# Mutating a minibinder against a Planctomycetales DUF2493 protein

The target is a DUF2493 domain-containing protein from Planctomycetales.

Target sequence: MKVLVCGSRGWTRKDLIFDQLQLLEGEVIVIHGAARGADTHAGEVAEELNFDVFACPADWKRYGRAAGIIRNRQMLDDYQPELVLAFVRNWGRSPGSRHTVDLALQRGLDVRVFDEAGPLEVEL

Starting minibinder: QSALDRAFEQYGEDMRRAERDFLRALRAAGGSPEAFPDIYTDFMEDLYDAEIDFLFALQDIARQ

Here is the predicted structure of the unmutated complex.
């Protein structure tokens, strides 16, 4: 199973990421965008759970300002995750995570969004 | 027009904040070349967030 994790660069609750990743069954691959916060914590939690991890950093040198959009599309298109988990401190102020979630919903993927209080309902 | 003006003003504020955060991080690192790649990456992520937030604002205006 391939799961994409995204979220706020200020996300600190590794325990909430652990709670969601530990529920996944079978061989799990965690994909993230290599930003600090939710992405880095997801990689750390995945290693603690013995899951494989693919970090997908944006190539700022090659693509400049477009690198974030390109990275987010590549995570979905190249790895084709079956599940997307987003951990955001404030949904209304998380434009990068909202972008990834919107792309995933447009593709019909299973998307689950959380803030520090718990699950959020999000729609296209 | 005022929604469009607000969108451009917010974009400008986001860009200025990204610059201030970048300069603050450079000063805190004391010129360390080892810290620069991470500081630069955070700056570029801030610029990306500003671009996406501006795009969402323009989409909202176009849907009116």
């Amino acid at each position: 199973m391939k799961v994409l994790v995204c979220g706020s660069r200020g996300w600190t609750r590794k325990d909430l990421i652990f709670d969601q990743l530990q529920l996944l069954e079978g061989e799990v691959i965690v994909i993230h965008g290599a930003a600090r916060g939710a992405d880095t914590h997801a990689g750390e939690v995945a290693e603690e759970l013995n899951f494989d991890v693919f970090a997908c950093p944006a190539d700022w040198k090659r693509y400049g300002r477009a690198a974030g959009i390109i990275r987010n599309r590549q995570m979905l298109d190249d790895y084709q995750p079956e599940l997307v988990l987003a951990f955001v401190r404030n949904w209304g102020r998380s434009p990068g995570s909202r972008h990834t979630v919107d792309l995933a919903l447009q593709r019909g993927l299973d998307v689950r969004v959380f803030d520090e209080a718990g699950p959020l309902e999000v729609e296209l | 027009q005022s929604a469009l003006d607000r969108a451009f003003e917010q974009y400008g504020e986001d860009m200025r904040r990204a610059e201030r955060d970048f300069l603050r991080a450079l000063r805190a690192a004391g010129g360390s070349p080892e810290a620069f790649p991470d500081i630069y990456t955070d700056f570029m992520e801030d610029l990306y967030d500003a671009e996406i937030d501006f795009l969402f604002a323009l989409q909202d205006i176009a849907r009116q």

All structures and binding changes here are computed predictions, not experimental observations.

Mutant 1. When you put M15L+M44Q+I52L into the binder, predicted affinity falls. In the starting binder, Met15 on helix 1 grazes target Arg65. On helix 2, Met44 rests against target Trp60 and Gly64, and Ile52 against target Ile69, Pro95 and His99. The mutant cannot be placed reliably on the target, and the three effects cannot be separated. The start remains the working design.

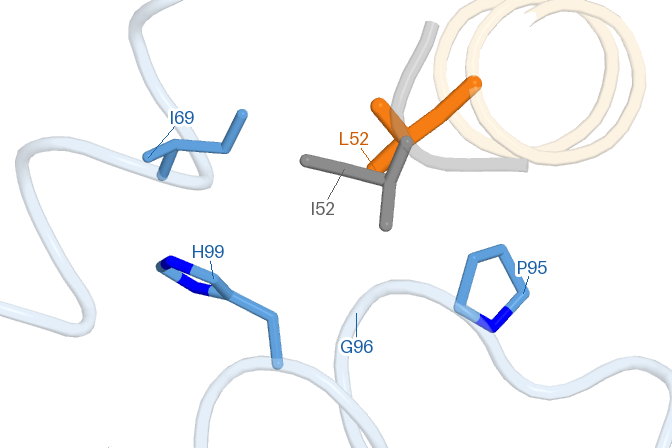
I52L, with the old side chain in gray, the new one in orange, and target Ile69, Pro95, Gly96 and His99 in blue. In every panel, a dashed line is a polar contact in that particular model; the text counts only contacts that most of the models share.

Mutant 2. The D42Y+M44Y+F56Q variant's engagement with the target is expected to fade. These helix 2 mutations remove Asp42's salt bridge to target Arg36, put a bulkier group beside target Trp60, and take away the Phe56 ring that lies against target Pro95 and Arg98. Any of these could matter, and no dependable bound structure emerges. The set is dropped.

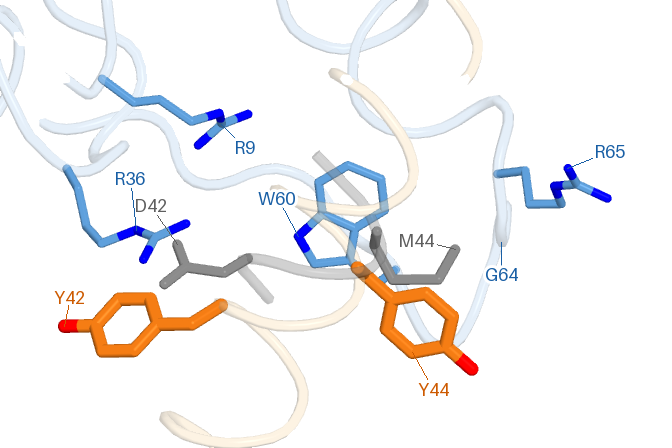
D42Y+M44Y with target Arg9, Arg36, Trp60, Gly64 and Arg65.

Mutant 3. The computed verdict on D49E is reduced binding. Binder Asp49, on helix 2, forms a salt bridge with target Arg9 and touches Pro95. Glutamate keeps the charge and adds a methylene. That extra reach may fit poorly in this particular sequence, though the modelled complex is too uncertain to show why. The working design is unchanged.

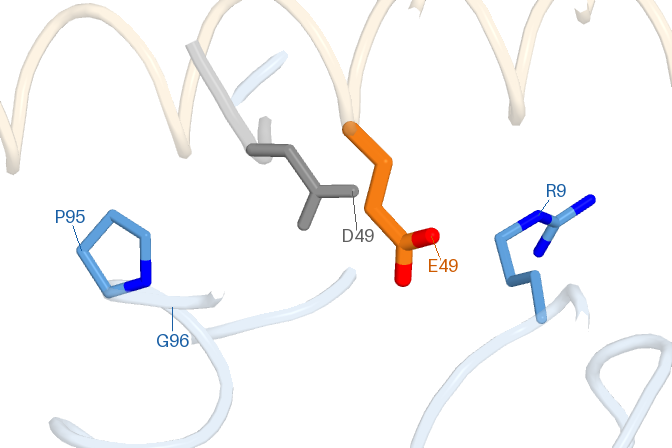
D49E beside target Arg9, Pro95 and Gly96.

Mutant 4. With M15S in the binder, predicted affinity roughly holds. Methionine only brushes target Arg65, and the small, polar serine makes no lasting contact with the target. A long hydrophobic side chain seems to add little at this helix 1 position. With nothing gained, Met15 stays.

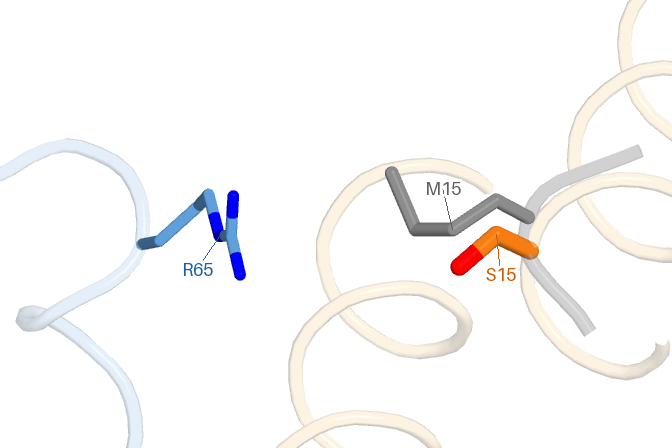
M15S with target Arg65.

Mutant 5. The I52L variant's engagement is predicted to remain about steady. Leucine still meets target Pro95 and His99 but loses Ile69. Elsewhere, binder Tyr48 loses touch with target Gly96, and binder Arg17 comes near the similarly charged target Arg93. The site appears to tolerate a differently branched hydrophobic residue of the same size, but the mutation is not adopted here.

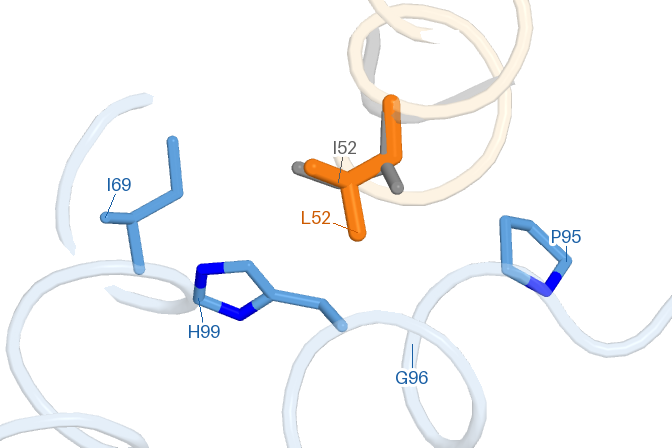
I52L among target Ile69, Pro95, Gly96 and His99.

Mutant 6. For M44A, the predicted verdict is weaker binding. Alanine cuts the binder's side chain back to a methyl group, probably too short to cover target Trp60 and Gly64 as methionine does. That reading rests on the old contacts, since the mutant has no trustworthy placement. Met44 is retained.

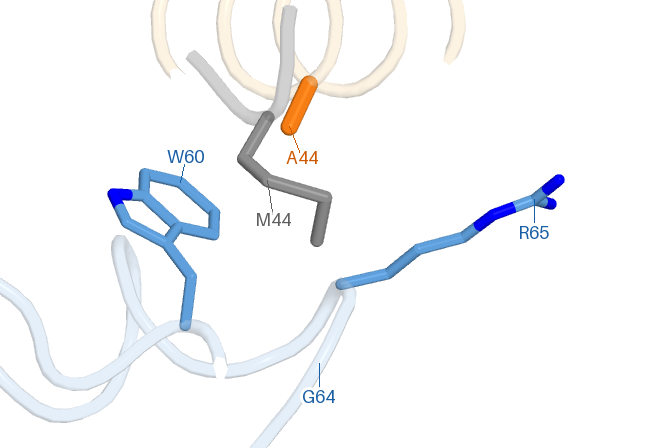
M44A with target Trp60, Gly64 and Arg65.

Mutant 7. When you put E51D into helix 2, modelled affinity rises. Both acids form a salt bridge with target Arg65, but aspartate is shorter and may give up less freedom in doing so. Binder Asp49 also gains a hydrogen bond to the backbone of target Gly96, and binder Phe56 reaches target His99, suggesting that the helix seats more snugly. E51D joins the working design.

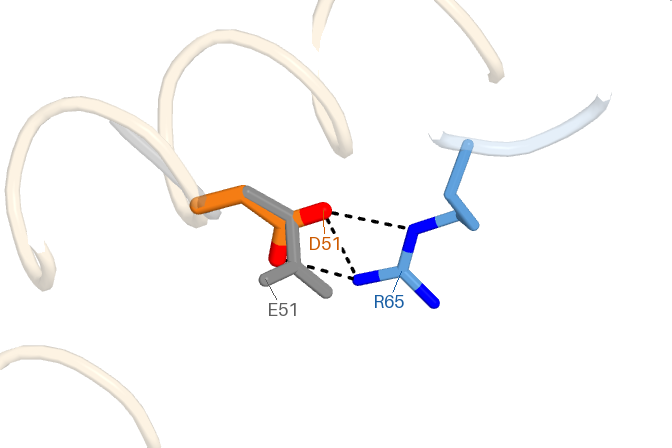
E51D beside target Arg65.

Mutant 8. The D42E+M44K+Y48H variant's engagement is expected to fade sharply. Binder Tyr48, midway along helix 2, nestles among target Trp60, Gly68, Ile69 and Gly96 and hydrogen bonds to Asn72 and His99. The smaller histidine is unlikely to do all that. Lys44 also brings positive charge near target Arg65, while Glu42 lengthens the acid that pairs with target Arg9 and Arg36. No reliable complex emerges to divide the blame, and all three are discarded.

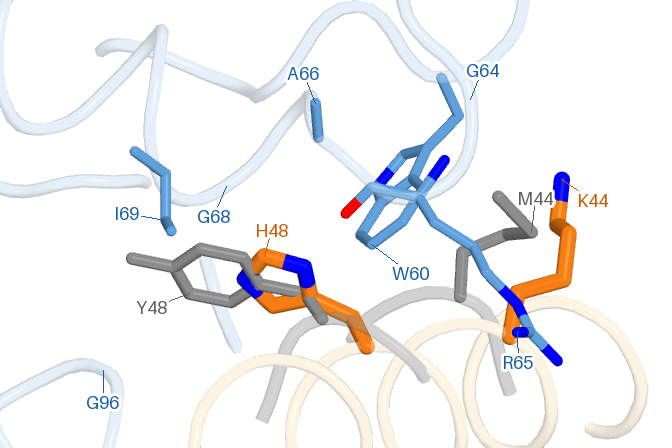
M44K+Y48H with target residues including Trp60, Arg65, Gly68 and Ile69.

Mutant 9. The computed verdict on E45R is reduced binding. Binder Glu45, on helix 2, lies against target Arg9 and Trp60 and forms a salt bridge with Arg71. Reversing its charge presumably trades attraction for repulsion among those arginines, although the mutant's bound arrangement is uncertain. Glu45 stays.

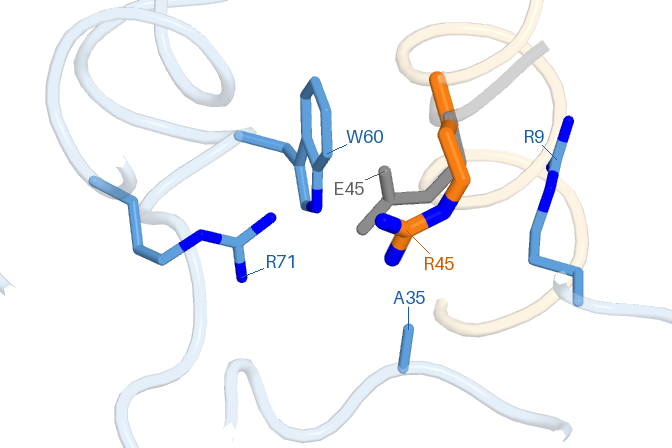
E45R with target Arg9, Ala35, Trp60 and Arg71.

Mutant 10. Put I52W into the binder and predicted affinity drops. The patch formed by target Ile69, Pro95 and His99 accommodates isoleucine or leucine, but tryptophan yields no convincing fit. Its large, rigid ring probably needs more room than the site offers, so the working design keeps Ile52.

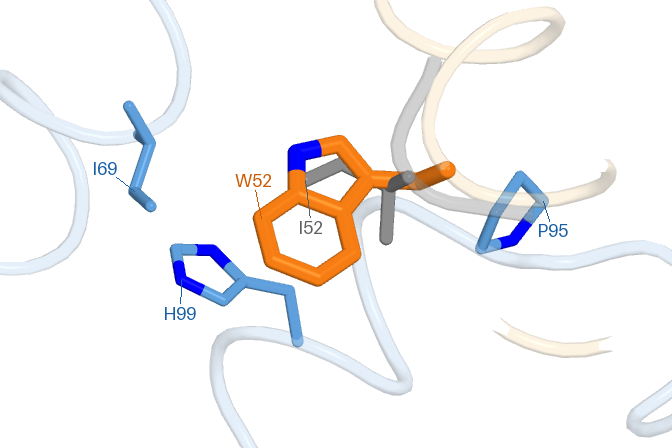
I52W with target Ile69, Pro95 and His99.

Mutant 11. The M15N+I52L+D53S variant's engagement is predicted to intensify. Binder Asn15 hydrogen bonds to target Arg65, which methionine only skimmed, and Leu52 keeps the contacts with target Ile69, Pro95 and His99. Ser53 hardly reaches target Pro95, whereas Asp53 in the working design leaned on it and paired with target Arg98. Binder Met44 gains contact with target Arg65. Against that, binder Tyr11 and Asp49 lose their hydrogen bonds to target Arg65 and Gly96 respectively, and binder Arg63 approaches the like charge of target Arg98. The asparagine's bond may contribute, but no single mutation can be credited. All three are carried forward.

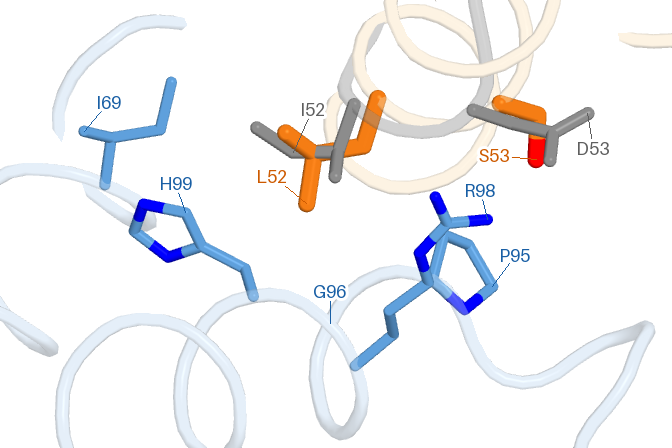
I52L+D53S with target Ile69, Pro95, Arg98 and His99.

Mutant 12. The predicted verdict on L47N is weaker binding. Both leucine and asparagine at this helix 2 position touch target Arg65, but in the mutant, binder Met44 no longer does. Arginine has a hydrocarbon stem beneath its charged tip, and leucine is plausibly a better partner for it than a polar amide. Leu47 is kept.

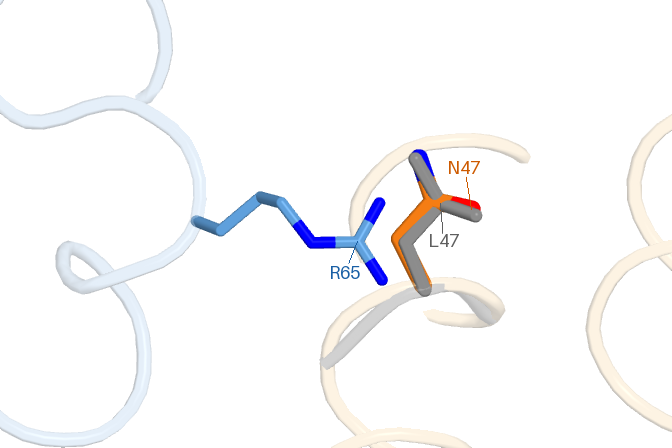
L47N beside target Arg65.

Mutant 13. When you put D49E into the current working design, predicted affinity rises substantially. Glutamate keeps aspartate's salt bridge to target Arg9 and its contact with Pro95, so the contacts do not explain the gain. The same mutation was unfavorable in mutant 3, before M15N, E51D, I52L and D53S were present. Those changes may position the helix so that the longer acid fits comfortably. Glu49 enters the working design.

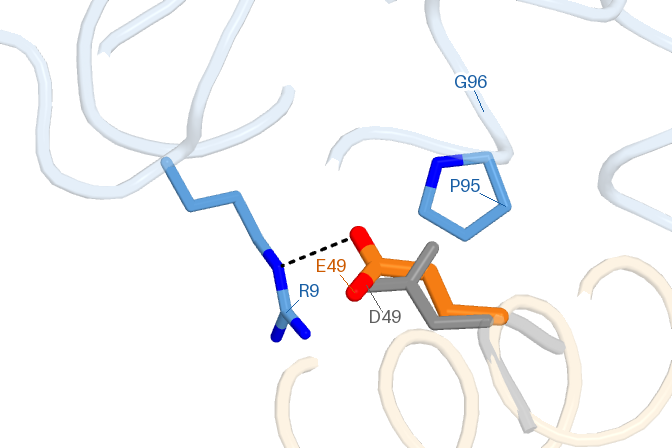
D49E with target Arg9, Pro95 and Gly96.

Mutant 14. The M44G variant's modelled engagement fades steeply. Binder Met44 now spans target Trp60, Gly64 and Arg65, whereas glycine makes only glancing contact with Trp60. As with alanine, lost packing is the likely cause, and glycine's flexibility may also loosen helix 2. The mutation is set aside.

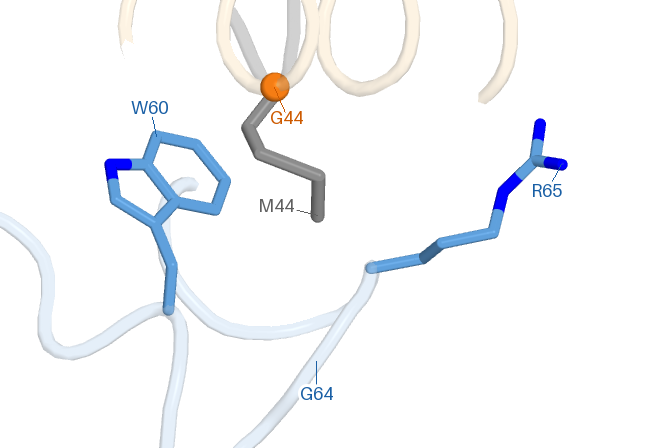
M44G with target Trp60, Gly64 and Arg65.

Mutant 15. The computed verdict on N15Y+E49D+S53L is greatly reduced binding. Binder Tyr15 merely grazes target Arg65, giving up asparagine's hydrogen bond. Asp49 still pairs with target Arg9, and Leu53 adds packing against target Pro95. Binder Asp42 loses its salt bridge to target Arg9, while binder Asp14 gains one to target Arg93. Undoing D49E probably accounts for much of the decline, given mutant 13, though the other mutations may share in it. None is kept.

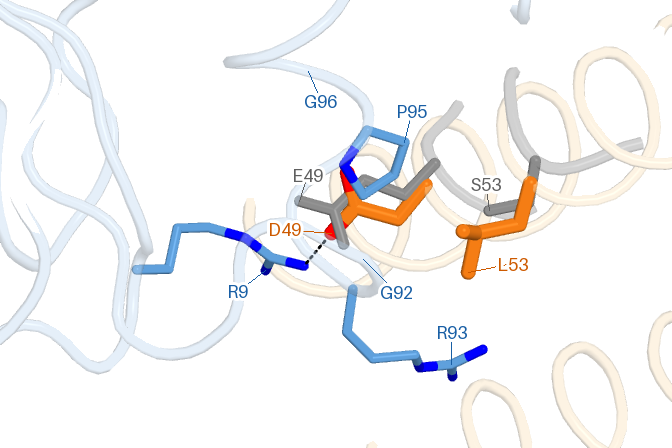
E49D+S53L with target Arg9, Gly92, Arg93, Pro95 and Gly96.

Mutant 16. With E45P+E49P+Q59E in the binder, predicted affinity plunges. The prolines remove the acids that pair with target Arg71 and Arg9. Proline also lacks the backbone hydrogen that a helix needs for its internal bonding, so helix 2 may well distort. Binder Gln59 only brushes target Arg98 and seems a lesser suspect, but there is no credible complex to inspect. The working design stands.

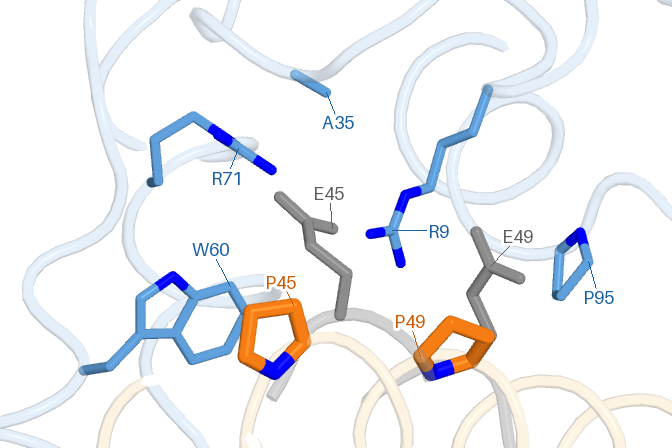
E45P+E49P with target Arg9, Trp60, Arg71 and Pro95.

The best design overall is mutant 13, which carries M15N+D49E+E51D+I52L+D53S. It is predicted to bind far better than the start, and its interface is modelled with confidence.

Final sequence: QSALDRAFEQYGEDNRRAERDFLRALRAAGGSPEAFPDIYTDFMEDLYEADLSFLFALQDIARQ

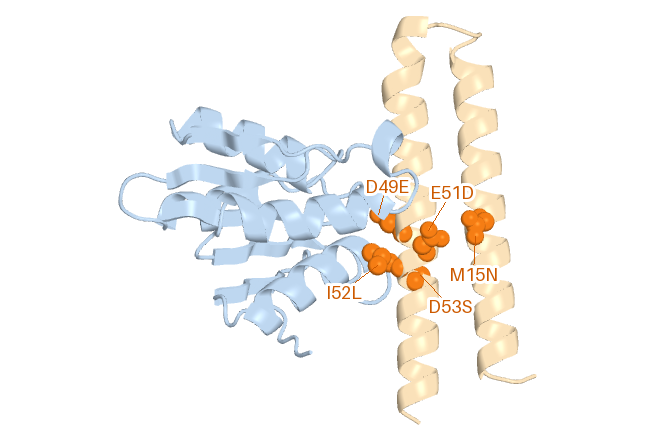
The final complex, with the target in pale blue, the binder in pale orange, and side chains that differ from the start as orange spheres.

What does this target want from a binder? The predictions favor a helix that presents acids to the target's arginines. Binder Asp42 pairs with target Arg9 and Arg36, Glu45 with Arg71, Asp46 and Glu49 with Arg9, and Asp51 with Arg65. Length matters along with charge: aspartate is preferred at 51, while glutamate is preferred at 49 only in the later sequence.

Between the charges, the predictions favor well-sized hydrophobic and aromatic side chains. Binder Met44 covers target Trp60, and Leu47 lies along target Arg65. Tyr48 sits among target Trp60, Gly68, Ile69 and Gly96 and hydrogen bonds to Asn72. Leucine or isoleucine at binder position 52 joins Phe56 over target Pro95 and His99. On helix 1, Asn15 offers target Arg65 a hydrogen bond, though its benefit, like that of Ser53, is never isolated.

The predictions argue against a tiny residue at binder position 44, a positive charge at 45, a polar amide at 47 and a bulky ring at 52. Prolines within helix 2 and replacements for Asp42, Tyr48 or Phe56 also look risky, although that evidence comes only from combined mutations.